Interviewer: An arginine in a short helical stretch stands out at this site on interleukin-1, an inflammatory signalling protein, here from Lemuriformes. The binder is a 66-residue minibinder.

The target sequence is: MCSLPMARYYTMKDADQKALYVRDGQLLVGDPVADNCCAEKICVLPNRGLDRKKAPILLGIQGGSRCLACVETGDGPSLQLEDVNIEDLYKGGEETTRFTFFQSSSGSAFRLEAAAWPGWFLCGPAEPQQPVRLAKESEPSACTEFYFEQSR

The starting binder is: DLEELLARMSERERLMVRSIYYRLIDFVKENGDEDDEEYQNALDELFFIVVFYRLFKARMAELANQ

The two are predicted to dock like this:
Amino acid sequence: MCSLPMARYYTMKDADQKALYVRDGQLLVGDPVADNCCAEKICVLPNRGLDRKKAPILLGIQGGSRCLACVETGDGPSLQLEDVNIEDLYKGGEETTRFTFFQSSSGSAFRLEAAAWPGWFLCGPAEPQQPVRLAKESEPSACTEFYFEQSR
Amino acid sequence: DLEELLARMSERERLMVRSIYYRLIDFVKENGDEDDEEYQNALDELFFIVVFYRLFKARMAELANQ
Repeated sequence: MCSLPMARYYTMKDADQKALYVRDGQLLVGDPVADNCCAEKICVLPNRGLDRKKAPILLGIQGGSRCLACVETGDGPSLQLEDVNIEDLYKGGEETTRFTFFQSSSGSAFRLEAAAWPGWFLCGPAEPQQPVRLAKESEPSACTEFYFEQSR
Repeated sequence: DLEELLARMSERERLMVRSIYYRLIDFVKENGDEDDEEYQNALDELFFIVVFYRLFKARMAELANQ
């Protein structure tokens, strides 16, 4: 009797209604139709290994077979996609922090702070069809607010 | 359906659900039930109710003002 991962799937959009979608192995923000793509269904699970009161979540693409990760690049953290199944992360553990975001509300939108890099948030660039990235909260014009819409 | 029912909840009812969720988190920790899969599944479901329900309702209110 398998207990179920209770993953939920959402499309994500920024404040300008640009959607997150996948093209050529990258997670982009823009108009998916212009790239002959569909909005990506982002797989969401809580990370049970962190304080639930901080709303720790994991974010996956392609059915949860790849996950968003925050990794050090020498110039600060960078957002990357790693080939790991989200179902292998949600029970927690030492290496799951780099995959975790703390969700907070900003009006009706979410902000997603990298758990491994406090003060850095998931950010959609202003230019469409560009990769989602991390930005410091202090960065001027950073677009760190996202809207989740339940799929189906 | 449950999401539709929750979307019609008052602010007071939403705060009650959030309070219940936080108390359940503490209860599971205090009783050493952190490894109990049924409790963890219930907490995961409550997380989506508490966190994502609020965004859905707020988003619907924004669209209604257009």

How does the binder meet that arginine?

Designer: That is target R52. Binder D44 forms a salt bridge with it, Q40 hydrogen-bonds to it, and I25 and L43 lie against it. The binder's third helix runs from there across a largely hydrophobic patch of target strands, while its second helix meets target K53. Every structure and outcome here is a model's prediction, plausible but unconfirmed by measurement.

Interviewer: Each design is compared with the running best, initially the starting binder. What does F47L do, in the third helix?

Designer: It is predicted to bind worse, so F47 stays. The phenylalanine rests against target P46, A55 and I57, and with leucine the model cannot place the binder reliably. The smaller side chain probably covers too little of that nonpolar surface.

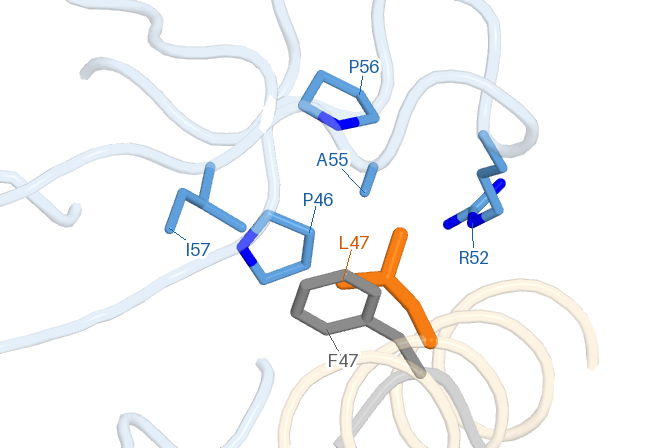
F47L beside target P46, A55 and I57, with the old side chain gray, the new one orange and the target's residues blue. These views use one predicted model apiece and draw its polar contacts as dashes; the text follows the consensus of the predictions, so the two can differ.

Interviewer: And E45F, on the same helix?

Designer: That is a predicted gain, and it becomes the running best. The glutamate only grazes M6, in a target loop, whereas the phenylalanine settles against it. An aromatic ring is a plausible partner for methionine's nonpolar, sulfur-containing side chain.

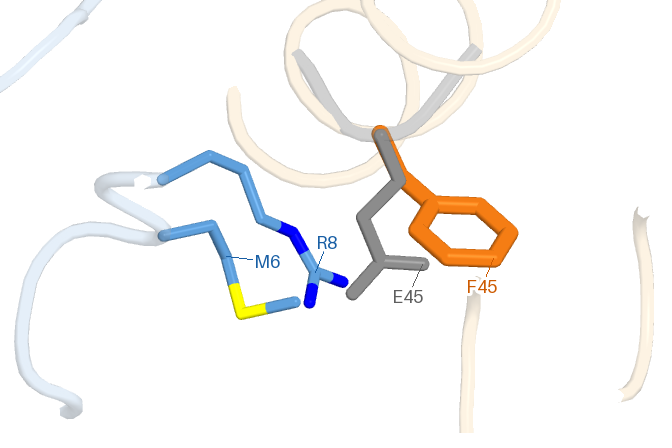
E45F with target M6 and R8.

Interviewer: What about Y22R, in the second helix?

Designer: The design is predicted to bind much more weakly and is dropped. The tyrosine lies along target K53, but arginine finds no lasting partner. Binder I25 also loses target R52 and K53, and binder D26 loses its salt bridge to K53. A new contact between binder F47 and target P56 does not compensate. A positive charge probably sits badly beside this basic patch.

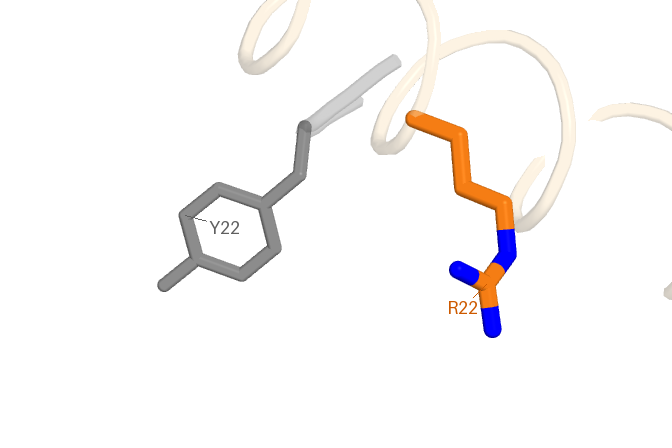
Y22R, with the old binder laid onto the new pose and no target residue near enough to draw.

Interviewer: Back on the third helix, how does F52W fare?

Designer: The predicted effect is strongly negative, so F52 stays. The phenylalanine nestles among target Y10, F110 and F148. Tryptophan keeps those and reaches target V44, but neighbouring binder V51 loses target F110. I infer that the larger ring spoils a close fit.

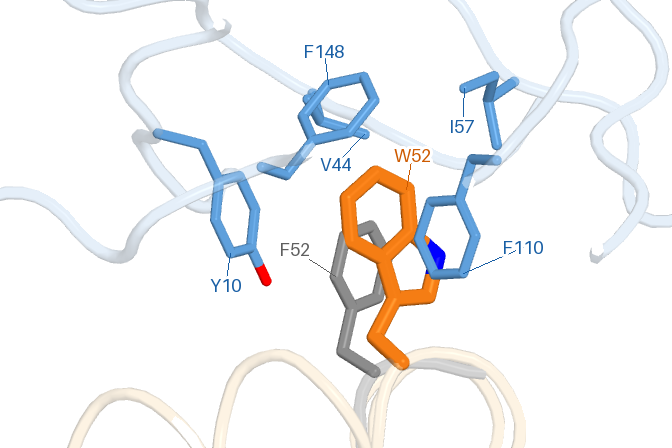
F52W among target Y10, V44, F110 and F148.

Interviewer: What happens with N41D, earlier in that helix?

Designer: Predicted binding is essentially unchanged, and the swap is not kept. A hydrogen bond to target R48 becomes a salt bridge. Binder E37 and D44 already pair with that arginine, so another acid may add little.

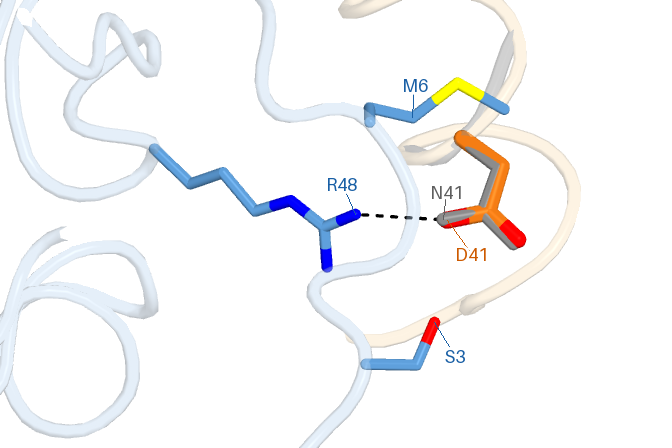
N41D near target M6 and R48.

Interviewer: Next comes R14F in the second helix, together with L46M and A58I in the third.

Designer: This design is predicted to bind better, and all three swaps enter the running best. Positions 14 and 46 make no consistent contact with the target before or after. Isoleucine at 58 reaches target loop residue S108, which the short alanine does not. That offers an explanation, but no swap can take the credit when they arrive together.

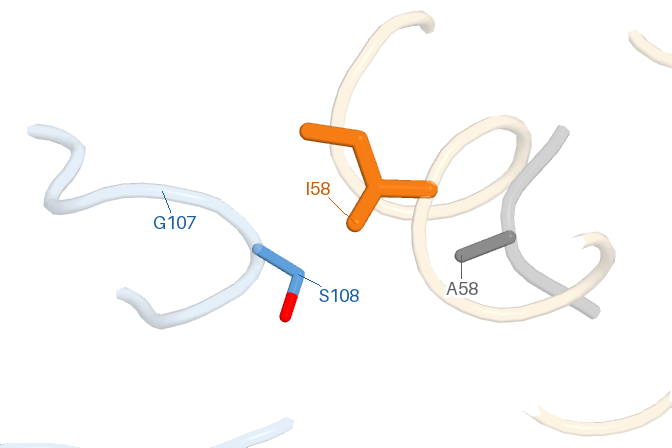
A58I beside target G107 and S108.

Interviewer: And E62D, near the end of the third helix?

Designer: The model sees no real difference, so E62 stays. The shorter aspartate gives up a hydrogen bond to target S108, while binder D44 picks up target M6. That peripheral hydrogen bond seems to contribute little.

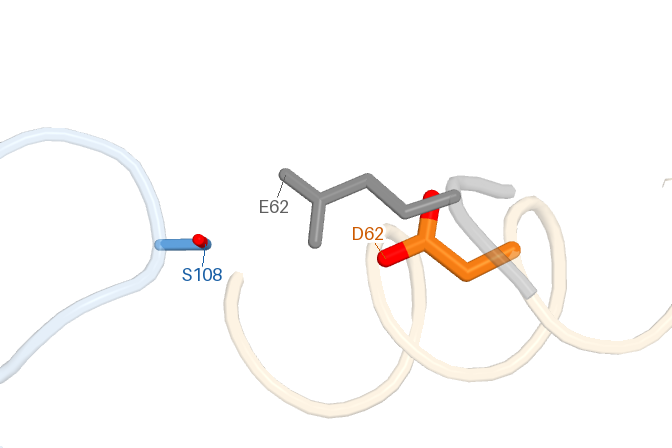
E62D near target S108.

Interviewer: What does Q40P do, early in that helix?

Designer: It is far less likely to bind, by the model, and is discarded. Glutamine leans on target R48 and hydrogen-bonds to target R52. With proline, no dependable arrangement of the complex emerges. Proline lacks the polar side chain and may also distort the backbone beside these arginines.

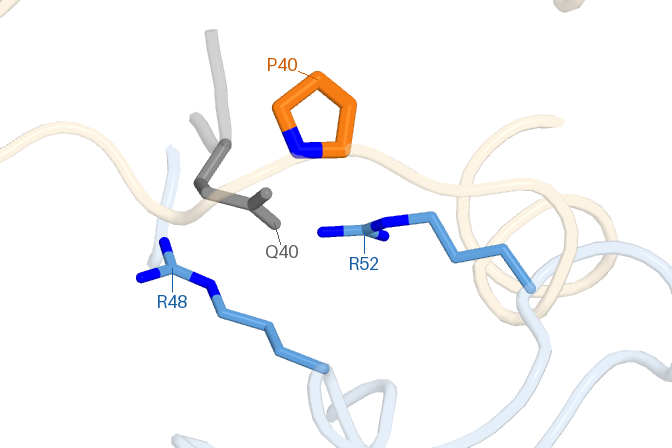
Q40P near target R48 and R52, with the variant laid onto the earlier design's pose.

Interviewer: How about E3D in the first helix, with F52V and F56Y in the third?

Designer: Together they give a large predicted loss, and none is kept. Valine at 52 retains target Y10 but loses F110 and F148. Tyrosine at 56 loses the phenylalanine's contact with target Q150, while aspartate at 3 stays against Q150 and adds a hydrogen bond. The binder moves, its L2 leaving target R8 and its K29 pairing with target D51. I suspect the underfilled aromatic patch, though this design cannot separate the swaps.

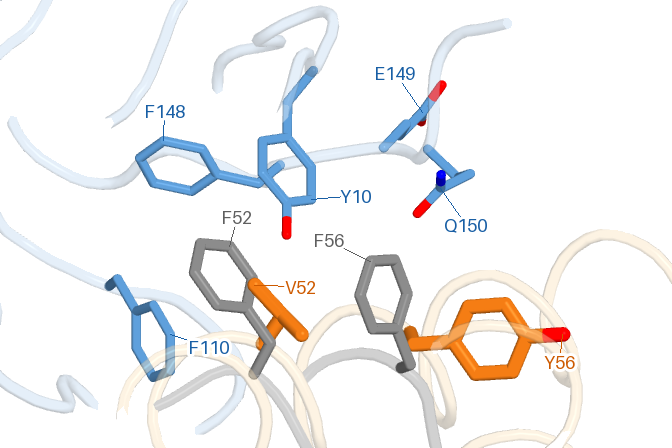
F52V and F56Y with target Y10, F110, F148 and Q150.

Interviewer: What about F56L alone?

Designer: It is predicted to bind much worse, so it is set aside. The phenylalanine touches target Q150, at the edge of the strand patch, and the leucine version has no trustworthy placement. Something about the ring may matter, though that modest contact hardly explains so large an effect.

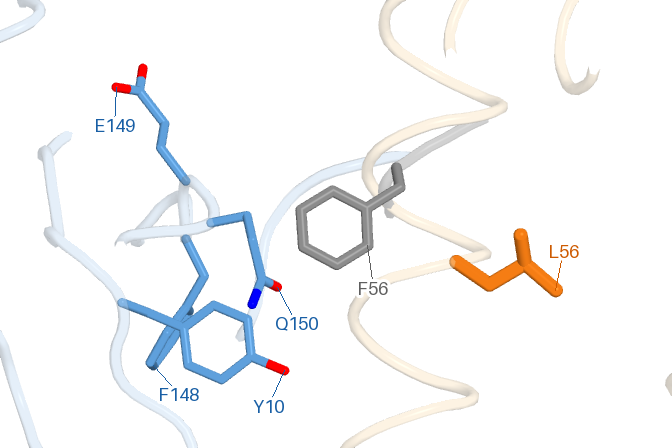
F56L near target Y10, F148 and Q150, with the variant laid onto the earlier design's pose.

Interviewer: And F56Y alone?

Designer: The predicted effect is neutral, and F56 stays. Tyrosine loses target Q150, and binder D44 gains target M6. Since tyrosine is tolerated and leucine is not, the aromatic shape probably matters more than the Q150 contact. This also points toward F52V or E3D as the cause of the earlier combined loss.

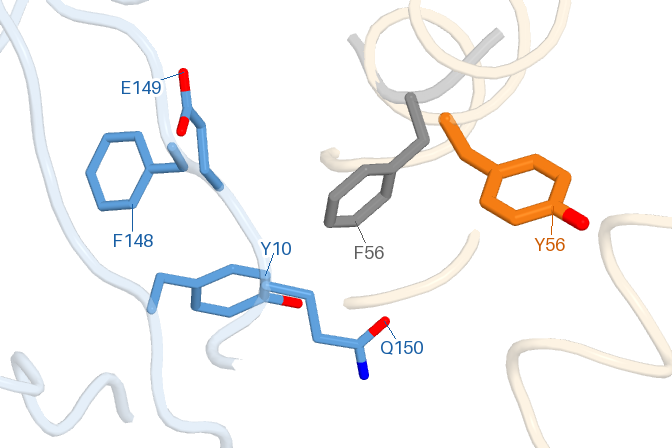
F56Y near target Y10, F148 and Q150.

Interviewer: What comes of E37K, at the start of the third helix?

Designer: It is predicted to bind about as well, and is not carried forward. The salt bridge to target R48 disappears, lysine finds no replacement, and binder D44 again touches target M6. Even charge reversal is tolerated, perhaps because this position is exposed and R48 has other partners.

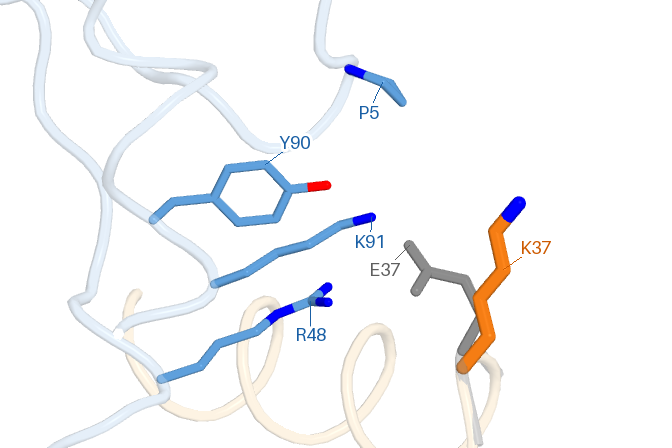
E37K with target R48, Y90 and K91.

Interviewer: And L55P, further along that helix?

Designer: This one is predicted to bind more tightly and becomes the running best. Leucine touches target F110 and F148, whereas proline touches F110 and S108. Binder I58 also gains target G107, and binder D44 gains target M6, although that contact appears in neutral designs too. Proline usually disrupts helices, but a small bend here might bring the helix's end closer to the target loop.

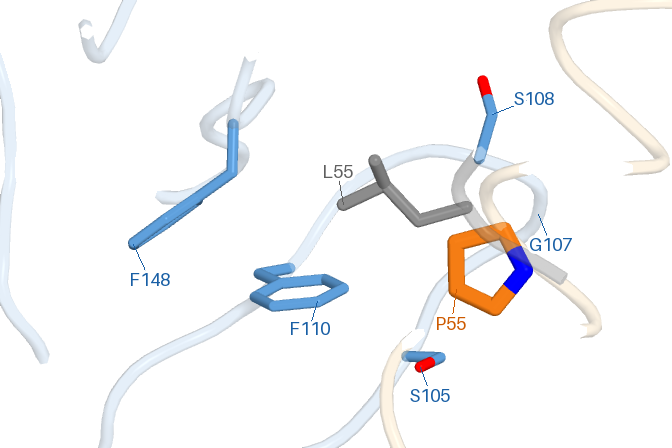
L55P with target G107, S108, F110 and F148.

Interviewer: What does L2F do, in the first helix?

Designer: It makes no appreciable predicted difference, so L2 stays. Either side chain rests against target R8, and binder R59 gains a contact with target S108. The extra bulk seems to offer nothing at this edge.

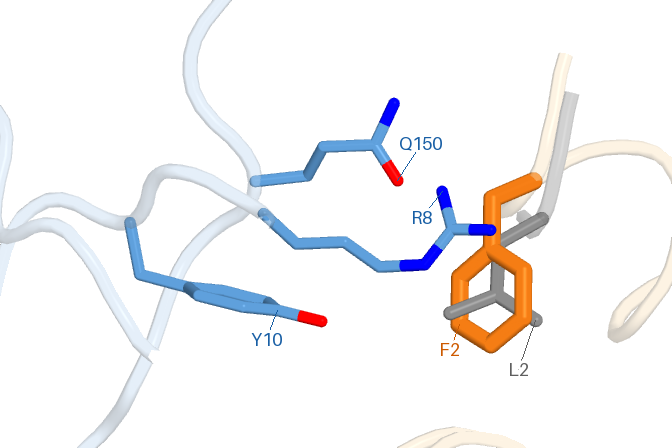
L2F near target R8, Y10 and Q150.

Interviewer: Now take L2T, K29Y and F48G, one in each helix.

Designer: The design is predicted to bind more weakly, and all three are dropped. Threonine at 2 hydrogen-bonds to target R8 where leucine rested on it, and position 29 loses a faint touch with target D51. Glycine at 48 gives up the ring's contacts with target R8, V44 and P46. Removing that nonpolar cover, with a residue that also loosens helices, is the likeliest cause, but it is not isolated.

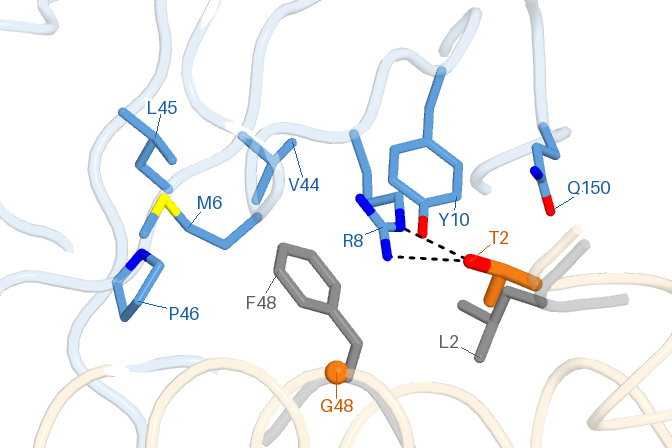
F48G and L2T with target R8, Y10, V44 and P46.

Interviewer: What about N41R, in the third helix?

Designer: Predicted binding stays about level, and N41 remains. Arginine trades the hydrogen bond to target R48 for contact with target P5 and M6. With an amide, an acid and a base all tolerated, this position appears permissive.

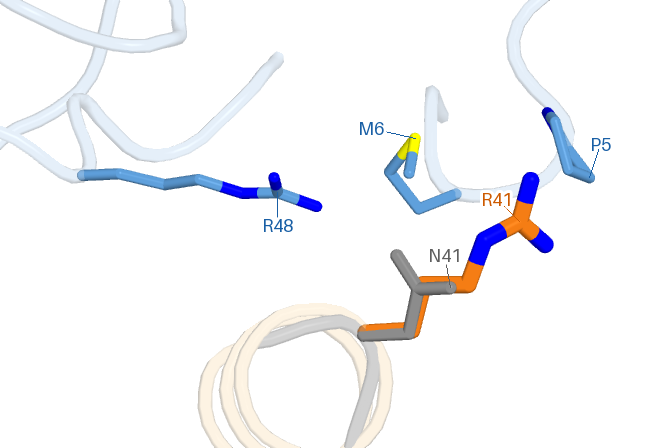
N41R with target P5, M6 and R48.

Interviewer: How does I25L in the second helix fare with L43I and P55Q in the third?

Designer: The predicted effect is negative, so the running best stands. Leucine at 25 keeps target R52 but loses K53, and isoleucine at 43 still meets R52. Glutamine at 55 keeps target S108 and F110, reaches F148 and hydrogen-bonds to its backbone. Those additions do not secure a gain, and the loss cannot be assigned to one swap.

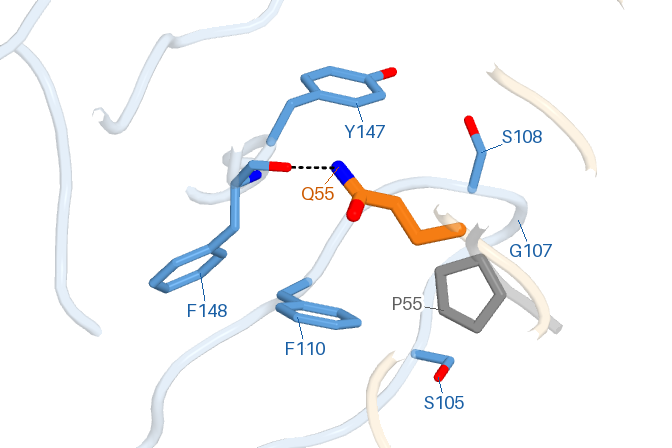
P55Q with target S108, F110 and F148.

Interviewer: And D44A, V51W and F52Y, all in the third helix?

Designer: They bring a large predicted loss and are not kept. Alanine at 44 loses the salt bridges to target R48 and R52, along with contacts to M6 and P46. Position 51 leaves target Q103 and F110 and only brushes R52 and A55. Position 52 leaves the target's aromatic cluster, just skimming P46 and F110. The binder is displaced, and its E37, Q40 and N41 lose contacts with target R48. Lost charge pairing and crowding could both contribute.

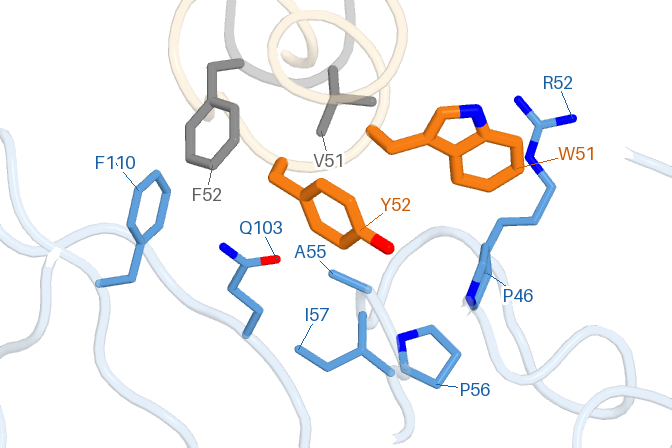
F52Y and V51W near target P46, R52, A55 and F110, with the old binder laid onto the new pose.

Interviewer: What does I25L do by itself?

Designer: It is predicted to bind far worse, and I25 stays. Isoleucine lies against target R52 and K53, while leucine holds neither. The binder repositions, losing the salt bridge from its D26 to K53 and the contacts of its L2 and E3 with target R8 and Q150. The two side chains are isomers, so branching probably matters. The loss is milder alongside L43I and P55Q, which suggests that the fit depends on its surroundings.

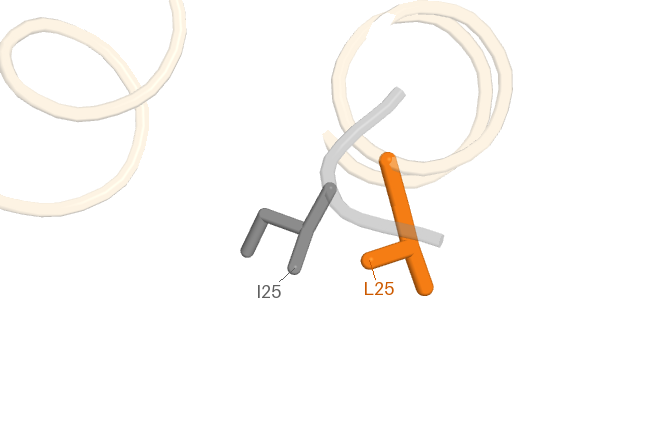
I25L, with the old binder laid onto the new pose and no target residue near enough to draw.

Interviewer: Which design is best overall?

Designer: The one carrying R14F, E45F, L46M, L55P and A58I. It is predicted to bind far better than the start, with a confidently modelled interface, although contacts from F45 and F56 are not evident in that final structure.

Its sequence is: DLEELLARMSEREFLMVRSIYYRLIDFVKENGDEDDEEYQNALDFMFFIVVFYRPFKIRMAELANQ

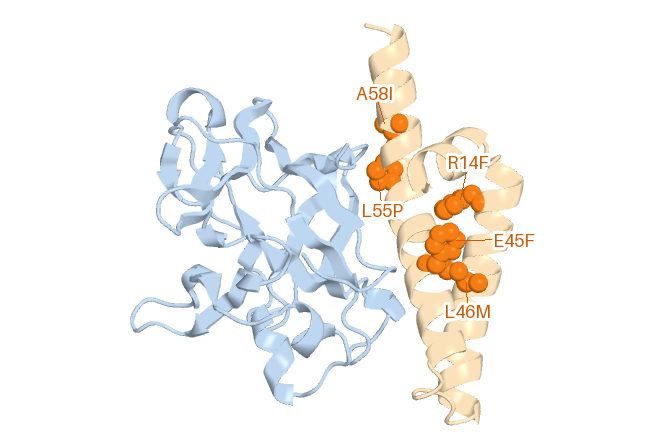
The final complex, with the target pale blue, the binder pale orange and side chains that differ from the start as orange spheres.

Interviewer: So what does this target want from a binder?

Designer: The predictions favor a closely fitted hydrophobic face on the third helix: phenylalanine at 47 against target P46, A55 and I57, and at 52 among target Y10, F110 and F148. F48 and V51 complete that face, though they change only in combinations. An aromatic ring is favored at 45 and 56, and proline at 55, with isoleucine at 58 possibly helping at the target's G107 and S108 loop.

Around the target's basic R48, R52 and K53, the predictions favor keeping binder Y22, I25 and Q40, and probably the acids D26 and D44. Binder positions 2, 37, 41 and 62 tolerate the single swaps tried. The things to avoid are leucine at 25, 47 or 56, arginine at 22, proline at 40, and enlarging or probably shrinking the ring at 52. A close fit at the core appears to matter more than extra polar contacts at the rim.